# Mutating a helical minibinder against a DUF4259 protein

An arginine on one of the target's helices stood out in this site because it met the starting binder in two ways, pairing its charge with acidic side chains while also lying against a phenylalanine. The target was a DUF4259 domain-containing protein from Limnoglobus roseus, possibly just one domain of it, and the binder was a 63-residue miniprotein that faced it with two helices. Every structure here was computed, and every verdict on binding came from a predicted score for the interface, with nothing measured.

Target sequence: MGSWGPEPWANDTASDWYDDLFEQTGFARRVEEAMRLDVSGDEETVRAAAYLVVVLARGTVWPGDRRAVLELAASKLQEMLDREDELDLPDHHLDRVREELQVLRDRLAGGRG

Starting binder: NFSFSSKAFRRFSEEVLDDLDEIIEEAERFAERSGGDDLARERVEGLREARRALEEYFEEFAQ

A model of the two together, with the target as the first chain:
Amino acid sequence: MGSWGPEPWANDTASDWYDDLFEQTGFARRVEEAMRLDVSGDEETVRAAAYLVVVLARGTVWPGDRRAVLELAASKLQEMLDREDELDLPDHHLDRVREELQVLRDRLAGGRG
Amino acid sequence: NFSFSSKAFRRFSEEVLDDLDEIIEEAERFAERSGGDDLARERVEGLREARRALEEYFEEFAQ
Repeated sequence: MGSWGPEPWANDTASDWYDDLFEQTGFARRVEEAMRLDVSGDEETVRAAAYLVVVLARGTVWPGDRRAVLELAASKLQEMLDREDELDLPDHHLDRVREELQVLRDRLAGGRG
Repeated sequence: NFSFSSKAFRRFSEEVLDDLDEIIEEAERFAERSGGDDLARERVEGLREARRALEEYFEEFAQ
């Protein structure tokens, strides 16, 4: 068995290696754990993790099931908006959250994941 | 009140960027070994764009 340019198995091998790299570093798990923090106590970290999803969970960059991480990030940002009176966030933070949430929802609606 | 730049946030942001740098370095090495595979190159470019955007975002919050 040999390797010949853009053969299907070469692309599959690249995908397997890439998924393994993300798993070995624990990167996706760290981001998801940060997103699952309580927004009332750790708003900054939850926002940062959700923004990381905004910038990374597109195209072929995010390994595996992008829909699940997009849904989690969107749900956490929506929670911040639902609890805005309790969290007392500045208006410009809320505006950014709304913009980021819209990006996440557009990706979920578009099927691009 | 502006967001507090907590130790937890700074640690998270630093660890995420360090992880991403490791991933980018390995992805670049793979792209070179693969003779410039299109998927490998696209991933490197996407990771670099994301890394830049994240760094700008984290610095905005750190102030």

The binder's first helix ran past the target's W17, L21, F27 and R30, and the second past Y18, Y51, V55 and the loop holding R58 and T60. Each mutant was built on the current lead, meaning the best design up to that point, and compared with it. Mutated positions always belong to the binder.

## A to R at position 8, A to E at position 53

Replacing an alanine on each helix gave a mutant that was predicted to bind better than the starting design. On the first helix, A8 had only grazed the target's T45, whereas the longer R8 reached the target's D42 and formed a salt bridge. On the second, A53 had made little contact with the target's Y51 and V55, while E53 lay against V55 and paired with the target's R58. The binder's E49 gave up its own bridge to R58, so that charge pair was effectively handed over.

Both new side chains met an opposite charge, a plausible source of the gain, though neither was tested alone. This mutant became the current lead.

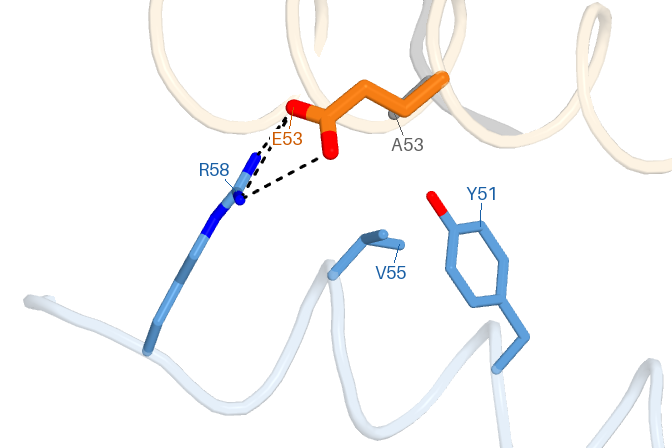
A to E at position 53, with the old side chain in gray, the new one in orange and the target's Y51, V55 and R58 in blue. Here and below, any dashes link polar atoms that lie close in one sampled model; only those that persist from model to model count as bonds in the text.

## L to Y at position 39

With tyrosine at this second-helix position, the binder was less likely to bind, by the model. L39 had rested on the target's T60, but Y39 contacted the target's N11 instead, and the binder's R43 also stopped packing against T60. The larger, stiffer ring may have fitted poorly beside this loop, and a new contact between binder I23 and target T25 did not make up for it. Leucine stayed.

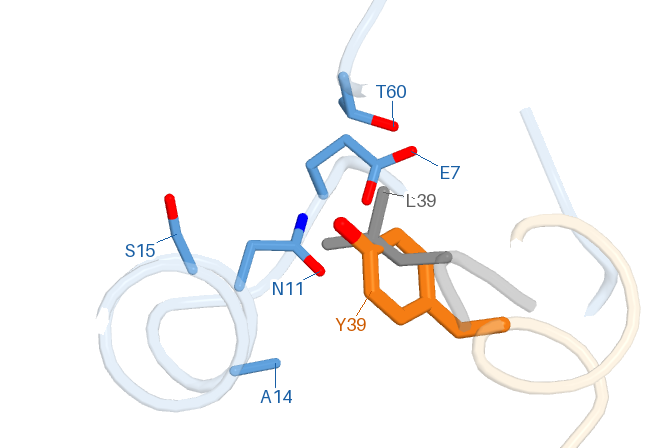
L to Y at position 39, shown with the target's E7, N11, A14, S15 and T60.

## R to N at position 8, D to F at position 19

This pair of first-helix mutations was far inferior by the score. In the lead, R8 bridged to the target's D42, and D19 bridged to the target's R30 while touching its F27. Neither asparagine nor phenylalanine carries a charge, so neither could keep a salt bridge. The model could not place the mutant on the target with confidence, leaving no reliable new contacts to inspect and no way to divide the blame. Both mutations were dropped.

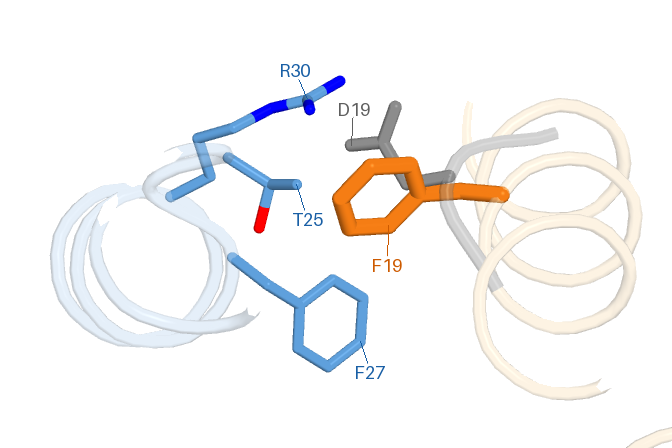
D to F at position 19, with the target's T25, F27 and R30.

## V to S at position 16

Serine at this first-helix position was predicted to bind better. V16 had packed against the target's F27, R30 and L52, whereas S16 only brushed F27 and L52. Elsewhere, binder Y57 lost its hydrogen bond and packing with target E100, and binder F58 lost touch with target A48.

The contacts did not explain the gain. Removing a branched side chain might have eased crowding, but that is a guess. The serine mutant took over as the current lead.

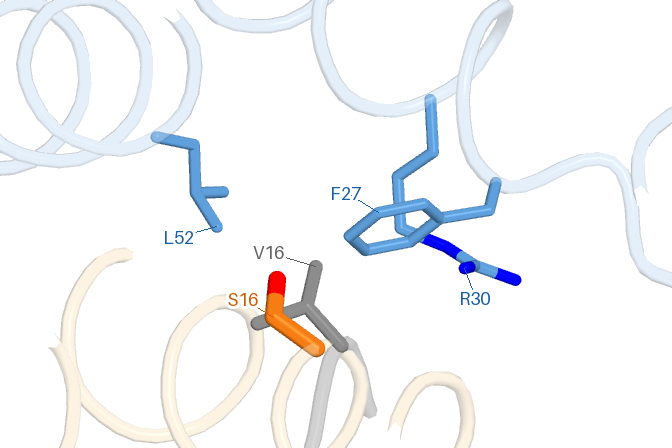
V to S at position 16, beside the target's F27, R30 and L52.

## F to K at position 12

A lysine here made the binder far less likely to bind, by the model. F12, on the first helix, had occupied a largely nonpolar pocket lined by the target's R30, V31, A34, T45, A48, A49 and L52. With K12, no trustworthy bound arrangement emerged. Burying a charge is costly, especially a positive one near an arginine, and together with the loss of the ring this probably accounted for the drop. The lead kept F12.

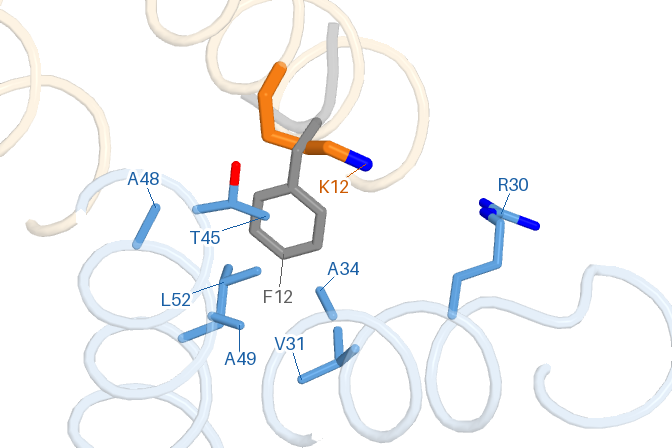
F to K at position 12, among the target's R30, V31, A34, T45, A48, A49 and L52.

## F to M at position 12

Methionine at the same position was inferior to the lead by the score. M12 still touched the target's A34, A48 and A49, but lacked the ring's contacts with R30, V31, T45 and L52. Next door, binder F9 lost a backbone hydrogen bond to T45, and R8 no longer packed on target D42. Hydrophobicity alone seemed insufficient, perhaps because a slim, flexible chain could not fill the pocket. The mutation was not kept.

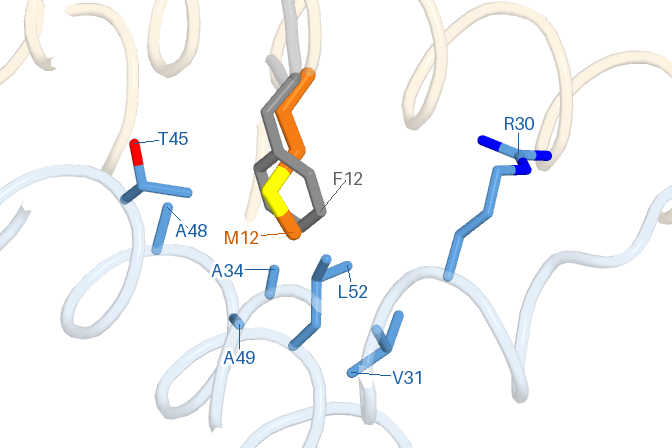
F to M at position 12, with the pocket formed by the target's R30, V31, A34, T45, A48, A49 and L52.

## E to R at position 42, R to M at position 43

Changing these neighbors on the second helix produced a mutant predicted to bind far worse. E42 had touched the target's T60, while R42 found no lasting partner. M43 preserved the arginine's packing on the target's Y18 but could not donate its hydrogen bond to the T60 backbone. Binder L39 and L47 also lost their contacts with target T60 and V61, respectively.

The binder appeared to have lost its hold on this loop, although either mutation could have been responsible. The lead was unchanged.

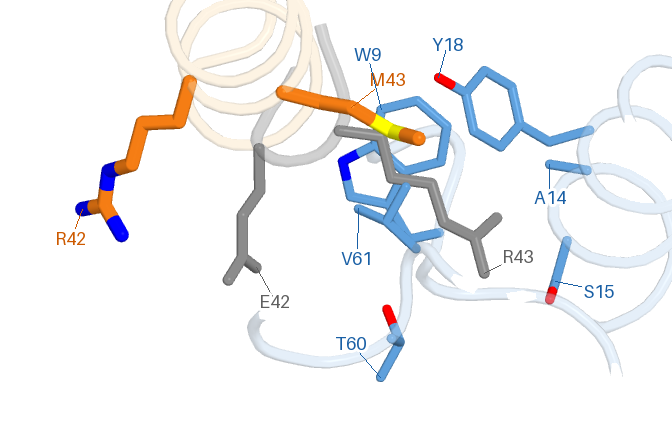
R to M at position 43 and E to R at position 42, near the target's Y18, T60 and V61.

## E to F at position 22, F to L at position 61

By the model, this double mutant was more likely to bind. On the first helix, E22 had scarcely reached the target's T25, whereas F22 lay against both L21 and T25, a surface suited to a nonpolar ring. Near the end of the second helix, F61 had leaned on the target's H93, and the smaller L61 settled against its R47 and A48. Binder Y57 regained its hydrogen bond and packing with target E100, and F58 returned to A48.

Better packing at either site could have supplied the gain. Both mutations were carried forward in the new lead.

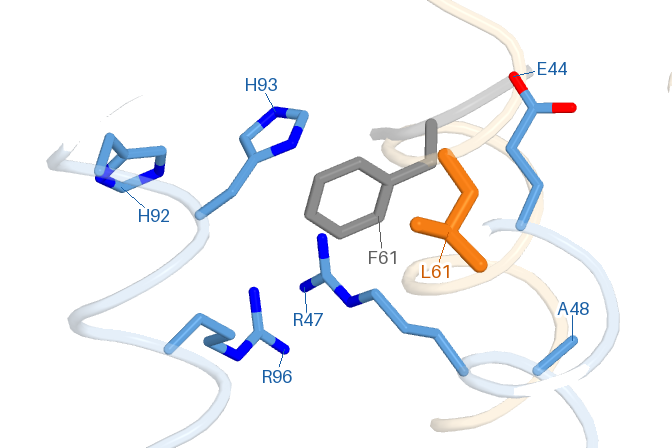
F to L at position 61, with the target's E44, R47, A48, H92, H93 and R96.

## D to N at position 19, L to V at position 47

These two conservative mutations, one per helix, were predicted to bind worse in combination. N19 stayed against the target's F27 but lacked the aspartate's salt bridge to R30. L47 had spanned the target's Y18 and V61, while the shorter V47 reached only Y18, and binder L39 came away from target T60. Either the missing charge or the shorter reach could have mattered, and this mutant alone could not tell them apart. Neither was retained.

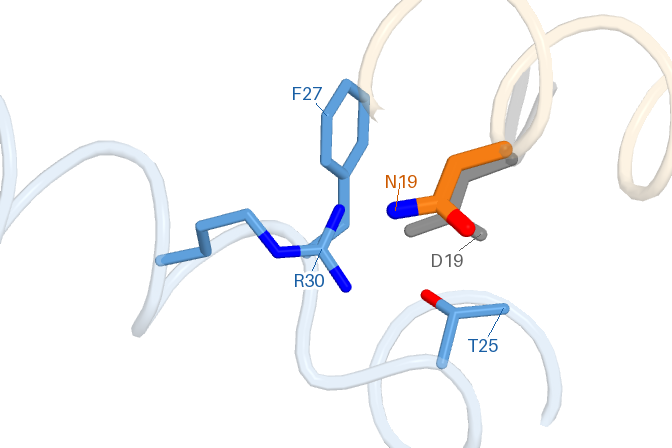
D to N at position 19, next to the target's T25, F27 and R30.

## S to T at position 34, Y to F at position 57

Adding a methyl at one position and removing a hydroxyl at the other left the score about level. Position 34, on the first helix, had no persistent target contact as either residue. On the second helix, F57 kept the tyrosine's packing against the target's R47, Y51, R96 and E100, but lost its hydrogen bonds to R47 and E100. This suggested that the ring mattered more than the hydroxyl, provided T34 was not masking a loss. The lead stayed as it was.

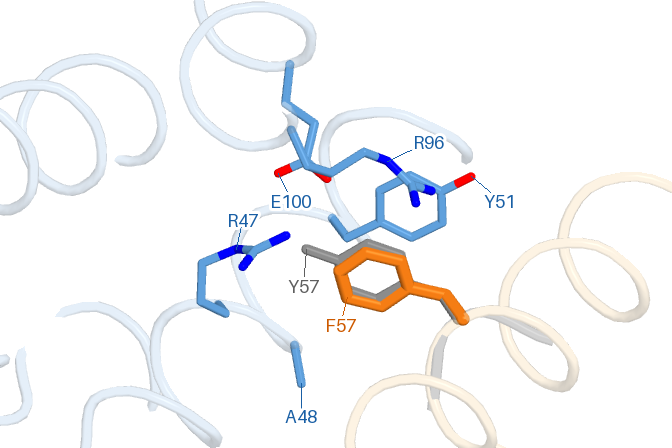
Y to F at position 57, with the target's R47, A48, Y51, R96 and E100.

## F to Y at position 30, R to L at position 33

The model rated this first-helix pair about as likely to bind as the lead. F30 had touched the target's W9, A14 and W17, while Y30 kept only W17. R33 had also lain against W9, and L33 made no consistent contact. Contact with W9 therefore seemed dispensable, at least with an aromatic ring still on W17. The mutations were not adopted.

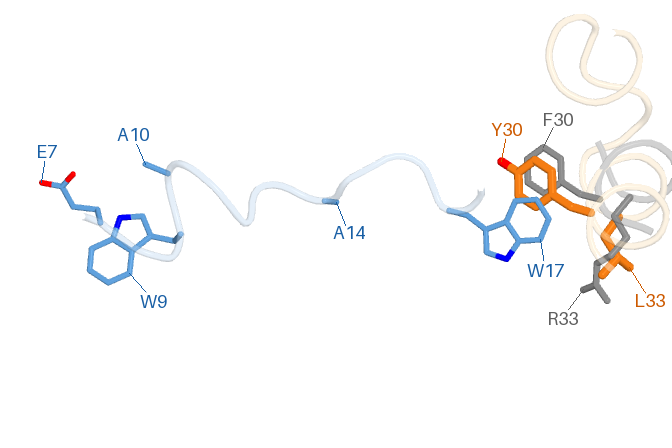
F to Y at position 30 and R to L at position 33, near the target's W9, A14 and W17.

## S to T at position 34

On its own, threonine here was predicted to bind about as well as serine. Neither side chain engaged the target in a steady way, so the extra methyl had little to act on. That made it less likely that T34 had hidden a cost of F57 in the earlier pair. S34 remained.

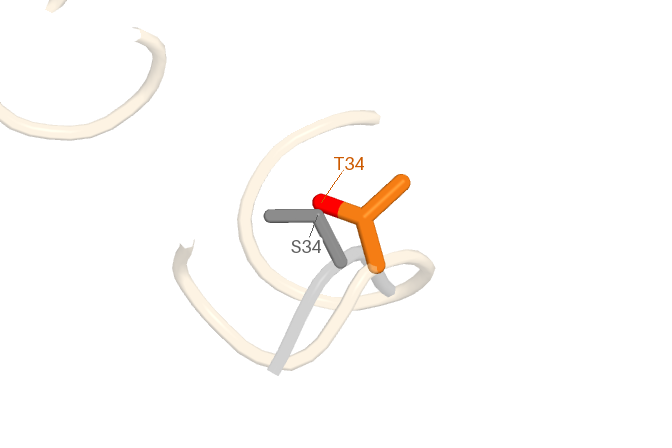
S to T at position 34, with no target residue close enough to be drawn.

## E to K at position 49, E to Y at position 53

Replacing both second-helix glutamates gave a mutant that was inferior by the score. E49 had been in marginal contact with the target's R58, and K49 had no stable partner. Y53 still lay on the target's V55 but could not form the salt bridge to R58. Binder L47 also lost target Y18.

Removing two negative charges and adding a positive one near an arginine was probably unfavorable, though the individual costs were unknown. Both glutamates stayed.

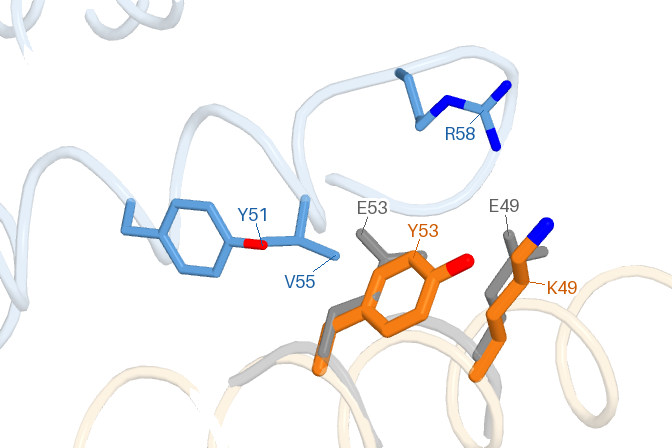
E to Y at position 53 and E to K at position 49, with the target's Y51, V55 and R58.

## F to W at position 12

Tryptophan at position 12 made no appreciable difference to predicted binding. W12 kept all of the phenylalanine's pocket contacts and added a hydrogen bond to the backbone of the target's R30, while binder E15 stopped packing on that arginine. The pocket apparently had room for a larger aromatic, but the extra bond brought no net gain, and F12 stayed in the lead.

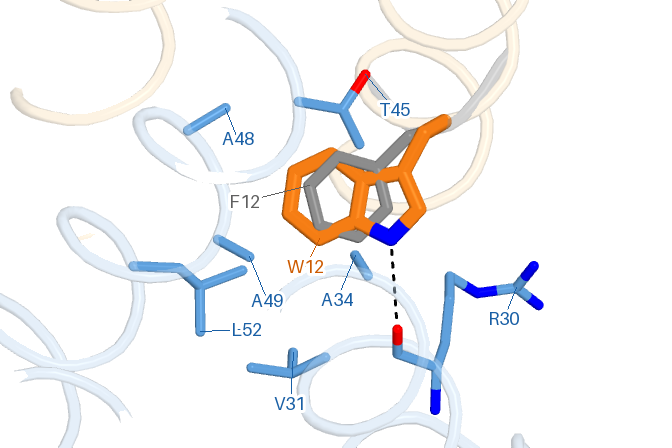
F to W at position 12, surrounded by the target's R30, V31, A34, T45, A48, A49 and L52.

## R to E at position 8, L to H at position 39

With these two mutations, the binder was predicted to bind worse. E8 still touched the target's L37 and picked up T45, but lost the arginine's salt bridge to D42, as expected for two like charges. H39 did not hold the leucine's contact with the target's T60. Binder R43 lost its hydrogen bond to the T60 backbone, and L47 lost target V61.

As with tyrosine, replacing L39 coincided with looser contact along that loop, though here the charge reversal could also explain the result. Neither mutation was kept.

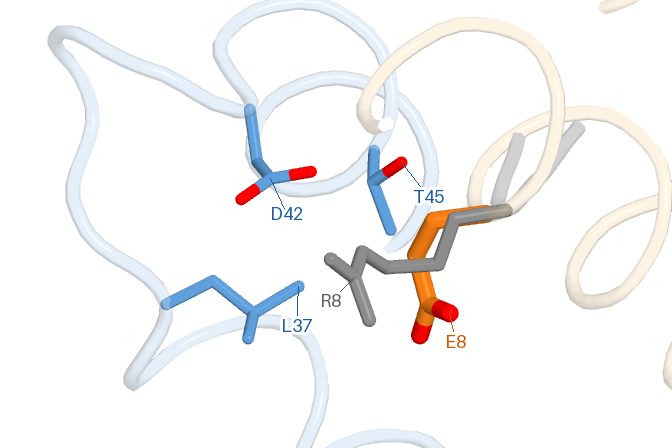
R to E at position 8, beside the target's L37, D42 and T45.

## F to Y at position 12

The tyrosine mutant was less likely to bind than the lead, by the model. Y12 retained the target's A34, T45, A48, A49 and L52 but lost R30 and V31, and binder E15 lost both its packing and its salt bridge with R30. Since tryptophan had been tolerated, bulk alone was an unlikely cause. More plausibly, a hydroxyl at the tip of the ring suited the pocket poorly. Phenylalanine remained.

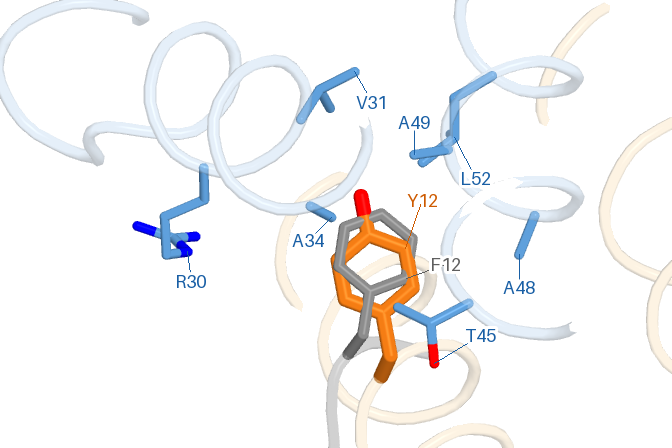
F to Y at position 12, with the target's R30, V31, A34, T45, A48, A49 and L52.

## D to N at position 19

Taken alone, this mutation was roughly even with the lead by the score. N19 again kept the target's F27 and gave up the salt bridge to R30. That bridge seemed expendable, perhaps because binder E15 still paired with the same arginine. The earlier loss with N19 and V47 thus pointed toward the valine, or toward the combination. The lead kept D19.

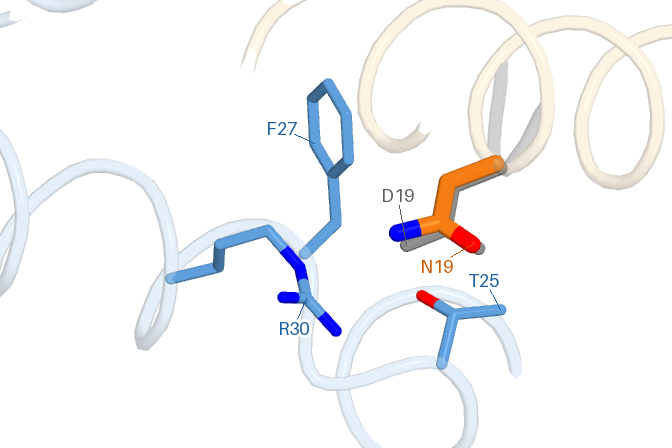
D to N at position 19, shown with the target's T25, F27 and R30.

## F to Y at position 30, L to I at position 61

Predicted binding was essentially unchanged for this pair. Y30 touched the target's A14 and W17, again without the phenylalanine's contact with W9. I61 kept the target's A48 and traded R47 for E44. Both positions seemed to accept a similar side chain, but with no gain the lead was left alone.

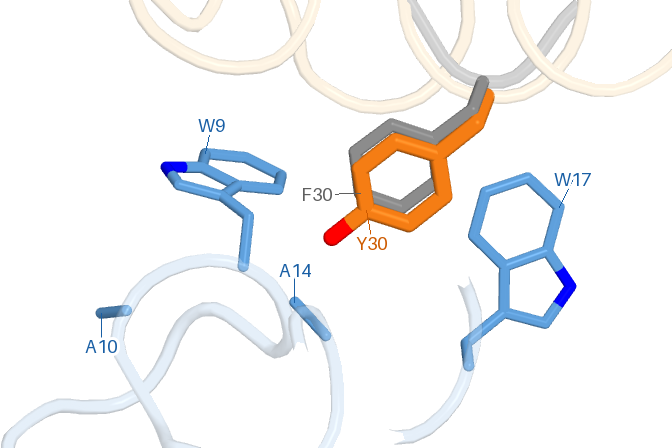
F to Y at position 30, with the target's W9, A10, A14 and W17.

## I to V at position 23, F to I at position 58

Shrinking one hydrophobic residue on each helix yielded a mutant predicted to bind worse. V23 held on to the target's L21 and F22 but lost the isoleucine's contact with T25. F58 had packed on the target's A48, whereas I58 had no regular partner. Binder L54 also lost target Y51, and L61 moved from A48 to the target's H93.

The smaller side chains probably left the interface less well filled, despite new contacts from binder S16 and L20 to target F27. Their effects were not separated, and both were discarded.

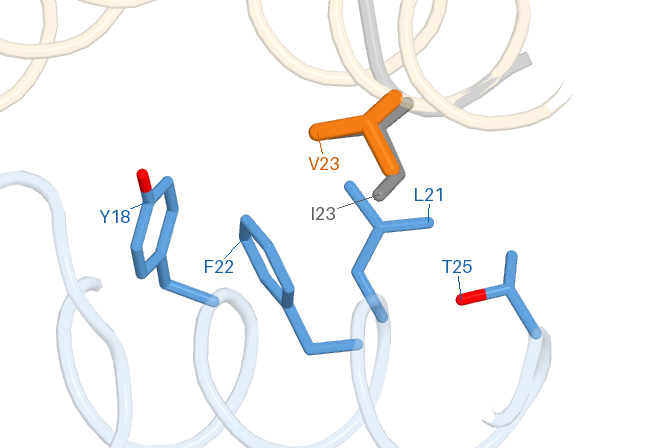
I to V at position 23, with the target's Y18, L21, F22 and T25.

## The final design

The best design overall carried A to R at position 8, V to S at position 16, E to F at position 22, A to E at position 53 and F to L at position 61. It was predicted to bind far better than the starting design, with a confidently modelled interface.

Final binder: NFSFSSKRFRRFSEESLDDLDFIIEEAERFAERSGGDDLARERVEGLREARRELEEYFEELAQ

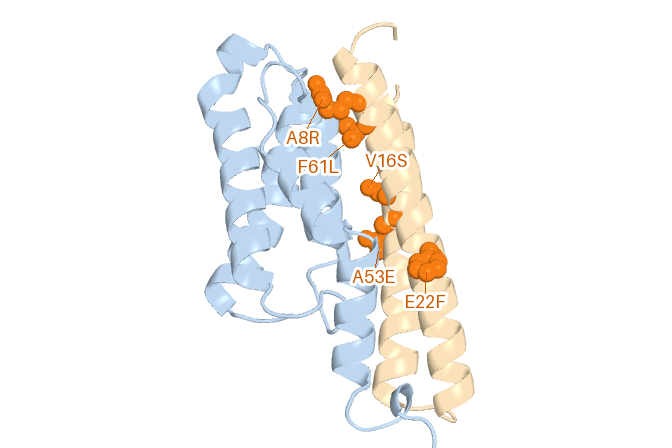
The whole final complex, with the target in pale blue, the binder in pale orange and the side chains that differ from the start as orange spheres.

## What this target wants from a binder

Most clearly, the predictions favored phenylalanine or tryptophan at binder position 12, filling the pocket between the target's R30 and A48. Methionine and tyrosine fell short, and lysine did so by a wide margin.

Around the target's T60 loop, they favored L39, R43 with its backbone hydrogen bond, and L47. They also favored complementary charges, with binder R8 facing target D42 and binder E53 facing target R58. Except for L39, that evidence came from paired mutations, as did the support for nonpolar packing by F22, I23, F58 and L61. Serine was preferred to valine at position 16, for reasons the contacts left open.

The model was more relaxed about the charge at position 19, the side chains at 33 and 34, and the choice of phenylalanine or tyrosine at 30 and 57. What it disfavored was a charged or underfilled pocket at position 12, and mutants that lost the charge pairs at 8 or 53, loosened the hold on the T60 loop or shortened the nonpolar side chains at 23, 47 and 58.